Client: The target is a glutaredoxin family protein from Pseudoxanthomonas: MSRTFLILVSILAALGAGHHAWKRIKAHLEASMMDAAIVESSRNSVLVYGRDGCGYTRQMLASLQSRNIPVTYVDLDLPHASSAFHERFDGTGLAGPRGYALPVVEVDGEVSMRPTPDVVAYHFQTRD

The starting nanobody, numbered sequentially along its chain, is: EVQLVESGGGLVQAGGSLRLSCVASGITIKGHEMAWYRQPPGNERDWVATIYRGYIDYADSVKGRFTVSRDNAKNTLYLQMNSLEPEDTATYYCWDQWVQIWGQGTLVTVSS

Predicted starting complex, target first:
Amino acid sequence: MSRTFLILVSILAALGAGHHAWKRIKAHLEASMMDAAIVESSRNSVLVYGRDGCGYTRQMLASLQSRNIPVTYVDLDLPHASSAFHERFDGTGLAGPRGYALPVVEVDGEVSMRPTPDVVAYHFQTRD
Amino acid sequence: EVQLVESGGGLVQAGGSLRLSCVASGITIKGHEMAWYRQPPGNERDWVATIYRGYIDYADSVKGRFTVSRDNAKNTLYLQMNSLEPEDTATYYCWDQWVQIWGQGTLVTVSS
């Protein structure tokens, strides 16, 4: 085996390891930016954690939209959103005996599980 | 274990009054969205009242007669029922919307 061949194989292995490391760093940065966007959105809108397939989620979104209340929707069918949700809320006492009841709604930093839309609207309109 | 336990039900004549209590254990109900429901004999469970901080709302059939309140120090939700009618006969249930749990219910019977 020539020295040139060994050098080339080592360079290709290093490039592959660097690419893999960069992909991991990029994924972490994207997750961190999502967390920061969620925190910023909770100051100026109603934050709704839910799923498109959840009737309670759709009802909440429709009700808030009809009232012209600004909504930030977090889709828990997306793996990174679901992971960030569980990182934030697991072990905090939010979950009931059967887990989380969607939608989970956040207004001005206060989180509730499947609230009624009227209560969410009241909370947003009376926030300080 | 997380529980809601209702009490204060019983037999009362029409025009009378009762106060129902719902004592929570295993959770603190301060600030929670809570509700009262009732299930008349042979019928489905109907919404009665909701409380969330300063937000209070009632079913049309009980407005002006029923009052919901909360005592945070006792971890207890109340339903004051005045001017009772035979149609108010039901099992009354406490509901915590946030943790999604029911109490076991307390029976109210209003005789004519």
């Amino acid at each position: 085996m020539s020295r040139t061949f060994l050098i080339l194989v080592s360079i290709l292995a290093a490039l592959g390891a660097g690419h893999h490391a960069w992909k991991r760093i990029k994924a972490h940065l994207e997750a961190s930016m999502m967390d920061a966007a969620i925190v910023e959105s909770s100051r100026n809108s109603v934050l709704v954690y839910g799923r498109d397939g959840c009737g309670y989620t759709r009802q909440m979104l429709a009700s808030l939209q009809s009232r012209n209340i600004p909504v930030t929707y977090v889709d828990l069918d997306l793996p990174h959103a679901s992971s960030a949700f569980h990182e934030r809320f697991d072990g905090t006492g939010l979950a009931g005996p059967r887990g989380y009841a969607l939608p989970v709604v956040e207004v001005d930093g206060e989180v509730s599980m499947r609230p009624t839309p009227d209560v969410v609207a009241y909370h947003f309109q009376t926030r300080d | 274990e997380v529980q809601l336990v209702e009490s204060g039900g019983g037999l009362v004549q029409a025009g009378g009054s009762l106060r129902l209590s719902c004592v929570a254990s295993g959770i603190t109900i301060k600030g929670h969205e809570m509700a009262w429901y009732r299930q008349p004999p042979g019928n489905e469970r109907d919404w009665v009242a909701t409380i969330y901080r300063g937000y209070i709302d009632y079913a049309d059939s009980v407005k002006g007669r029923f009052t919901v309140s909360r005592d945070n120090a006792k971890n207890t939700l109340y339903l004051q029922m005045n001017s009772l009618e035979p149609e108010d006969t039901a099992t009354y249930y406490c509901w915590d919307q946030w943790v999604q749990i029911w109490g076991q219910g307390t029976l109210v019977t209003v005789s004519s």

Consultant: Every structure and change in binding described here is a prediction, not a measurement.

Client: The first trial is G54Q, in CDR2. What happens?

Consultant: Predicted binding is far weaker. Gly54 only grazes the target's Tyr122, and with glutamine the model finds no reliable placement for the binder. There may be too little room for a long side chain.

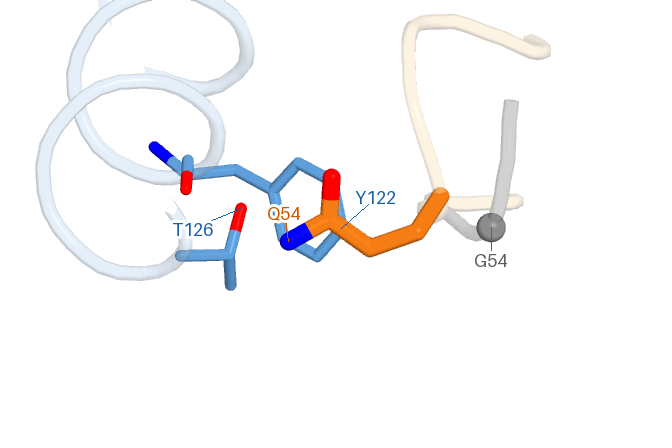
G54Q near target Tyr122 and Thr126, with the old side chain gray, the new one orange and target residues blue. In every panel, a dashed line is a polar contact in that particular model; the text follows the consensus of the predictions, so the two can differ.

Client: What about D57K, also in CDR2?

Consultant: This design is more likely to bind, by the model. Asp57 sits close to the target's Asp118, negative against negative, whereas lysine forms a salt bridge with it. Turning repulsion into attraction probably explains the gain. This becomes the template, the design that further swaps build on.

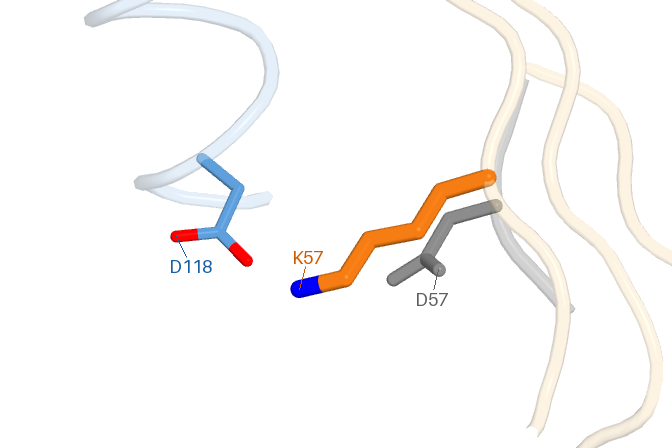
D57K beside target Asp118.

Client: And I101W, in CDR3?

Consultant: It makes predicted binding much weaker. Ile101 has no consistent contact with the target in this template, and the tryptophan variant cannot be placed with confidence. The contacts don't explain why.

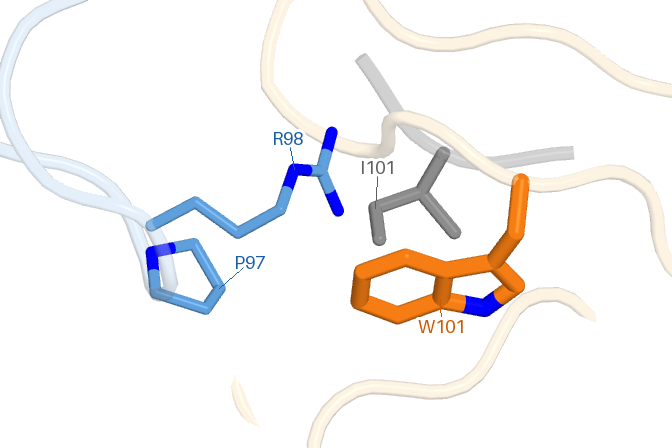
I101W with target Pro97 and Arg98.

Client: How does W98Y, in the same loop, fare?

Consultant: By the model, it is far less likely to bind. Trp98 rests against the target's Ser112, on a strand, and tyrosine yields no dependable complex. The smaller ring may be unable to cover that surface as tryptophan does.

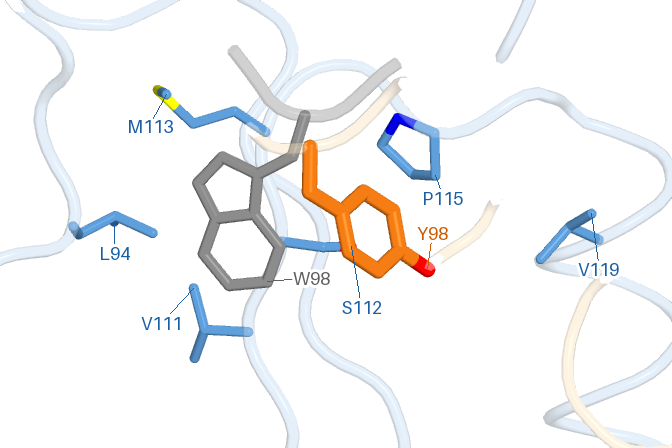
W98Y with target residues including Ser112, Met113 and Pro115.

Client: What does V99R do next door?

Consultant: Predicted binding is stronger, and the swap joins the template. Val99 brushes the target's Gly96, Pro97 and Arg98, while arginine lightly meets its Gly93, Ala95 and Met113. The binder's Trp98 also gains packing against target Glu110. Since the arginine's own contacts are faint, part of the benefit may come from how the loop settles.

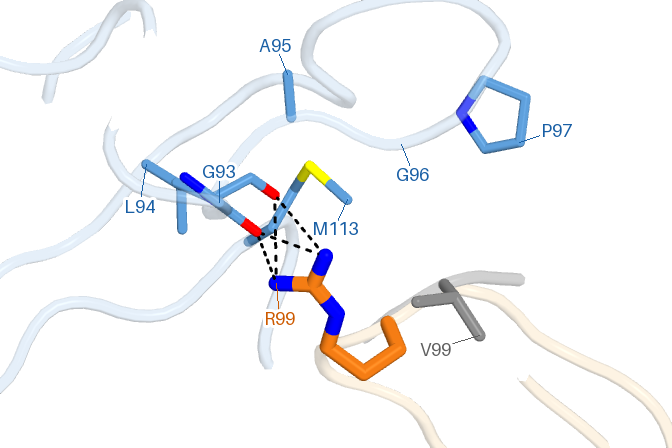
V99R with target Gly93 through Pro97 and Met113.

Client: What does I101W do on this template?

Consultant: Again the design is much less likely to bind, by the model. Neither isoleucine nor tryptophan keeps a lasting contact with the target, but the binder's Gln97 loses its packing against target Pro115. The added bulk may disturb CDR3 indirectly.

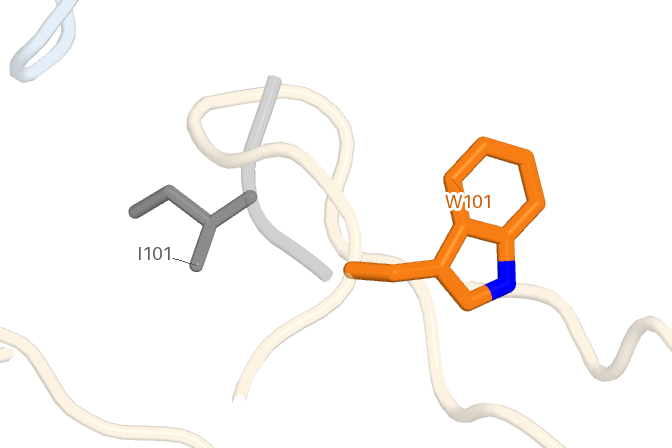
I101W, with no target residue near enough to be drawn.

Client: Back in CDR2, what about Y55E?

Consultant: Predicted binding weakens sharply. Tyr55 lies against Asp118, Val119 and Tyr122 on a target helix and hydrogen-bonds to that aspartate. With glutamate, no convincing arrangement emerges. It removes the ring and brings a negative charge toward target Asp118, and either could hurt.

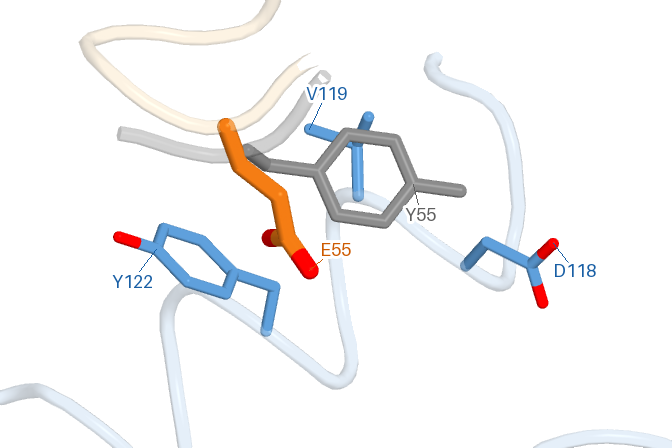
Y55E with target Asp118, Val119 and Tyr122.

Client: How does the trial of Q97W, in CDR3, turn out?

Consultant: The model rates it far less likely to bind. Gln97 hydrogen-bonds to the backbone of the target's Arg114 and sits against its Pro115. The variant's placement is uncertain, perhaps because a large, rigid ring cannot reproduce the amide's fit along that loop.

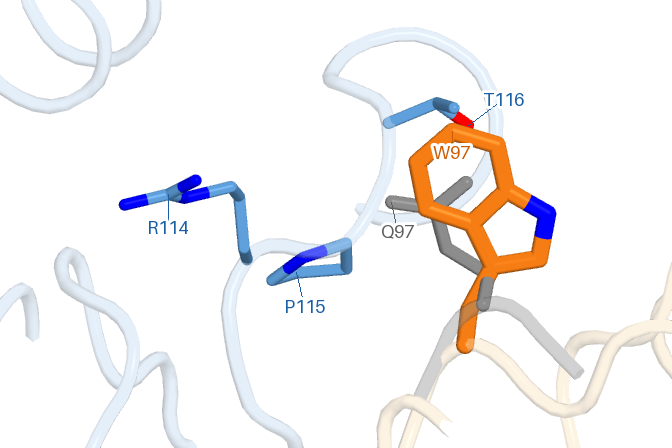
Q97W with target Arg114, Pro115 and Thr116.

Client: And E33Y, in CDR1?

Consultant: Much weaker binding is predicted. Glu33 hydrogen-bonds to both the backbone and side chain of the target's Thr116, and nestles against that residue and target Val119. Tyrosine gives no trustworthy complex, plausibly because it is bulkier and cannot accept hydrogen bonds as a carboxylate does.

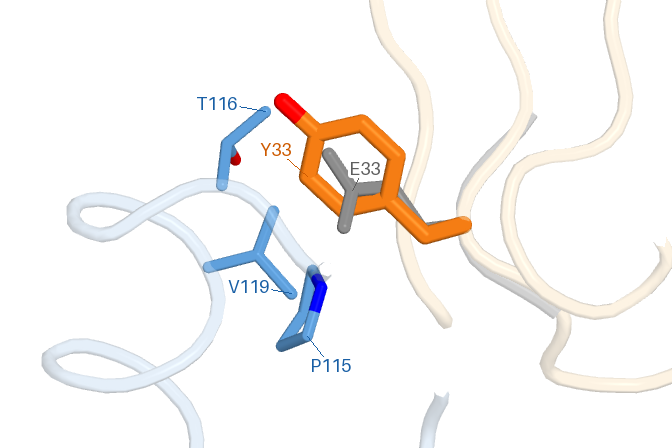
E33Y with target Pro115, Thr116 and Val119.

Client: What comes of Y52A, in CDR2?

Consultant: That design is far less likely to bind, by the model. Tyr52 hydrogen-bonds to the target's Glu110 and His123 while packing against its Val119, Tyr122 and His123. Alanine has neither the hydroxyl nor the ring, which probably explains why the binder finds no clear seat.

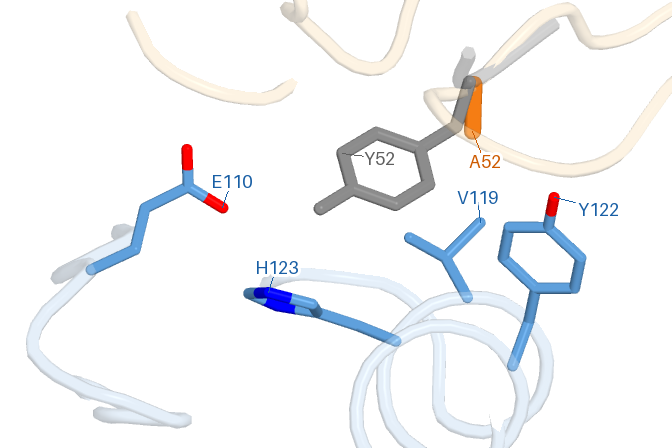
Y52A with target Glu110, Val119, Tyr122 and His123.

Client: And Y52L at the same position?

Consultant: Predicted binding is far weaker here too, with no reliable placement. Leucine offers hydrophobic bulk, but it is not flat and its side chain cannot hydrogen-bond. Together, these swaps suggest that the site needs tyrosine's ring, its hydroxyl or both.

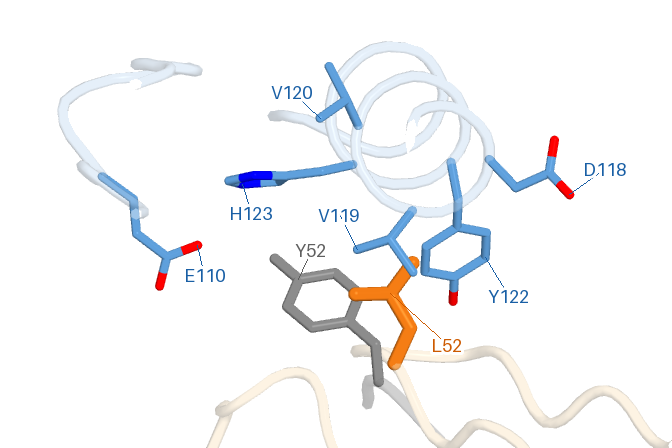
Y52L with target residues including Glu110, Val119, Tyr122 and His123.

Client: What about E33V?

Consultant: By the model, binding becomes much less likely, and the complex is poorly defined. Valine's side chain cannot make Glu33's hydrogen bonds to target Thr116. Since both a small replacement and a large one fare badly, those bonds seem to matter beyond size alone.

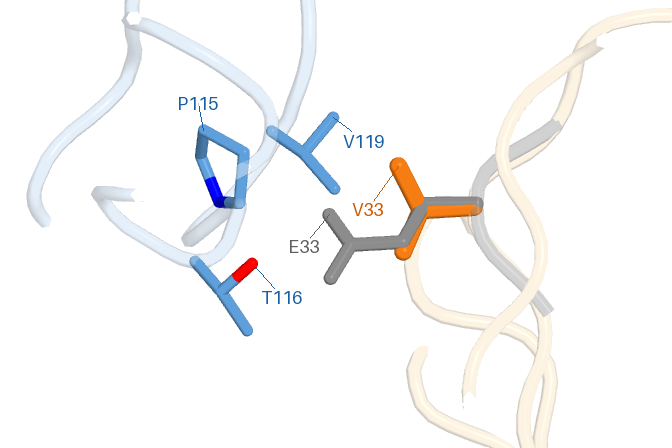
E33V with target Pro115, Thr116 and Val119.

Client: How does K57R compare with the template?

Consultant: It is predicted to bind far more weakly. Lys57 has its salt bridge to target Asp118, but arginine holds no stable contact and the binder shifts on the target. Positive charge alone appears insufficient, and arginine's longer, broader end may not suit the geometry. Lysine stays.

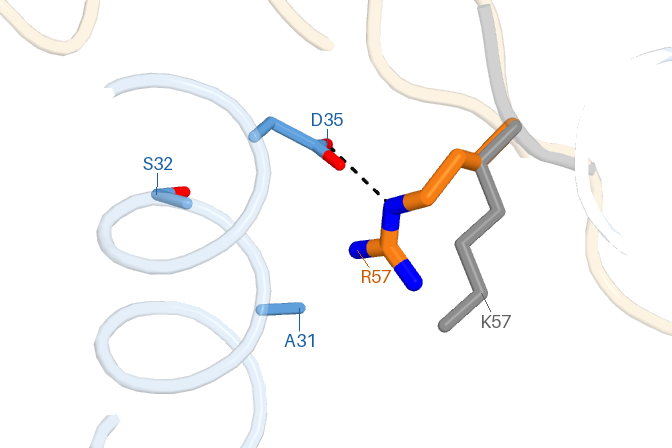
K57R with target Ala31, Ser32 and Asp35.

Client: What happens with G54A?

Consultant: The design is more likely to bind, by the model, and becomes the template. Alanine only skims the target's Tyr122, just as glycine does, so the contacts don't account for the gain. A methyl group might steady the loop while fitting a space too tight for glutamine.

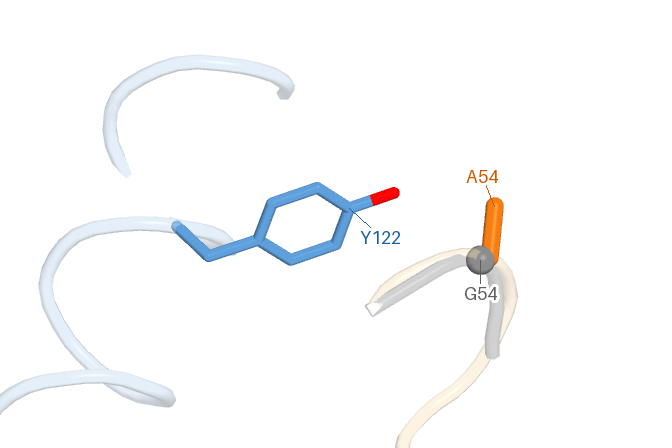
G54A beside target Tyr122.

Client: And Q97D?

Consultant: Predicted binding is much weaker. In this template, Gln97 hydrogen-bonds to the backbone of target Arg114 and lies against its neighbours Pro115 and Thr116. The aspartate variant has no credible placement. Its side chain is shorter, charged and unable to donate a hydrogen bond, any of which could matter.

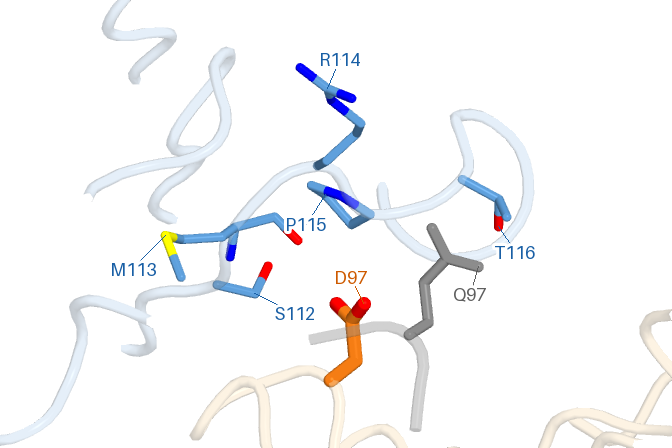
Q97D with target Ser112 through Thr116.

Client: What does W98R do?

Consultant: It leaves the design far less likely to bind, by the model. Trp98 covers the target's Glu110, Ser112 and Pro115, whereas arginine scarcely reaches its Met113. The binder's Gln97 and Gln100 gain hydrogen bonds to that methionine's backbone, but Gln100 loses its packing against target Ala101 and Arg114. The new bonds apparently do not repay the lost packing.

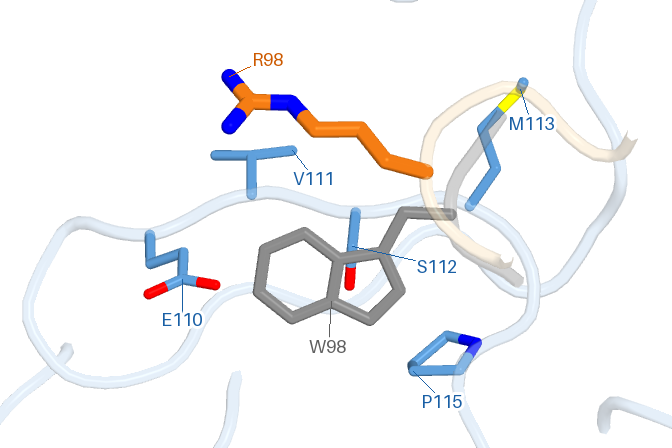
W98R with target Glu110 through Met113 and Pro115.

Client: Which design is best overall?

Consultant: The one carrying G54A+D57K+V99R: EVQLVESGGGLVQAGGSLRLSCVASGITIKGHEMAWYRQPPGNERDWVATIYRAYIKYADSVKGRFTVSRDNAKNTLYLQMNSLEPEDTATYYCWDQWRQIWGQGTLVTVSS

Its predicted binding is far stronger than the starting design's, though confidence in the modelled interface is only moderate.

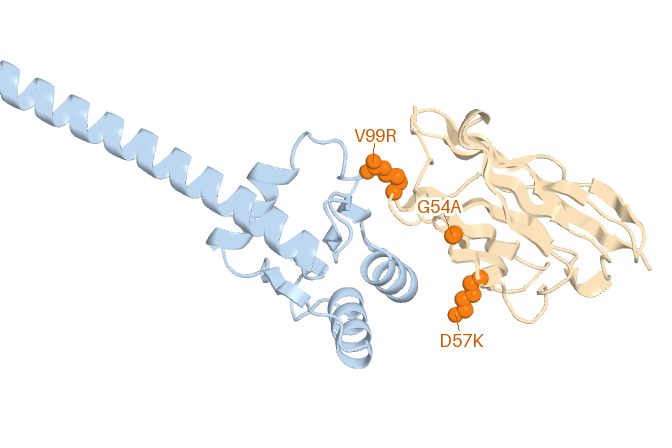
The whole complex, with the target pale blue, the binder pale orange and the side chains of G54A+D57K+V99R as orange spheres.

Client: So what does this target want from a binder?

Consultant: Along the target's helix, the predictions favor aromatic rings at binder positions 52 and 55, against target Val119 and Tyr122, with the binder's Tyr52 also hydrogen-bonding to target Glu110 and His123. They favor lysine at 57, facing target Asp118, and a small alanine at 54. The binder's Arg53 forms a salt bridge with target Glu110, though no trial tests it.

Along the neighbouring loop and strand, they favor the binder's Glu33 bonding to target Thr116, its Gln97 bonding to the backbone of target Arg114, and its broad Trp98 over target Ser112. Arginine is preferred to valine at binder position 99, and in the best design it hydrogen-bonds to the backbone of target Gly93.

On the binder, the predictions argue against acidic side chains at 55 or 57, glutamine's length at 54, tryptophan at 101, and giving up the hydrogen-bonding groups at 33, 52 or 97. Even swaps as conservative as K57R and W98Y greatly weaken predicted binding, so shape appears to count as much as chemical class.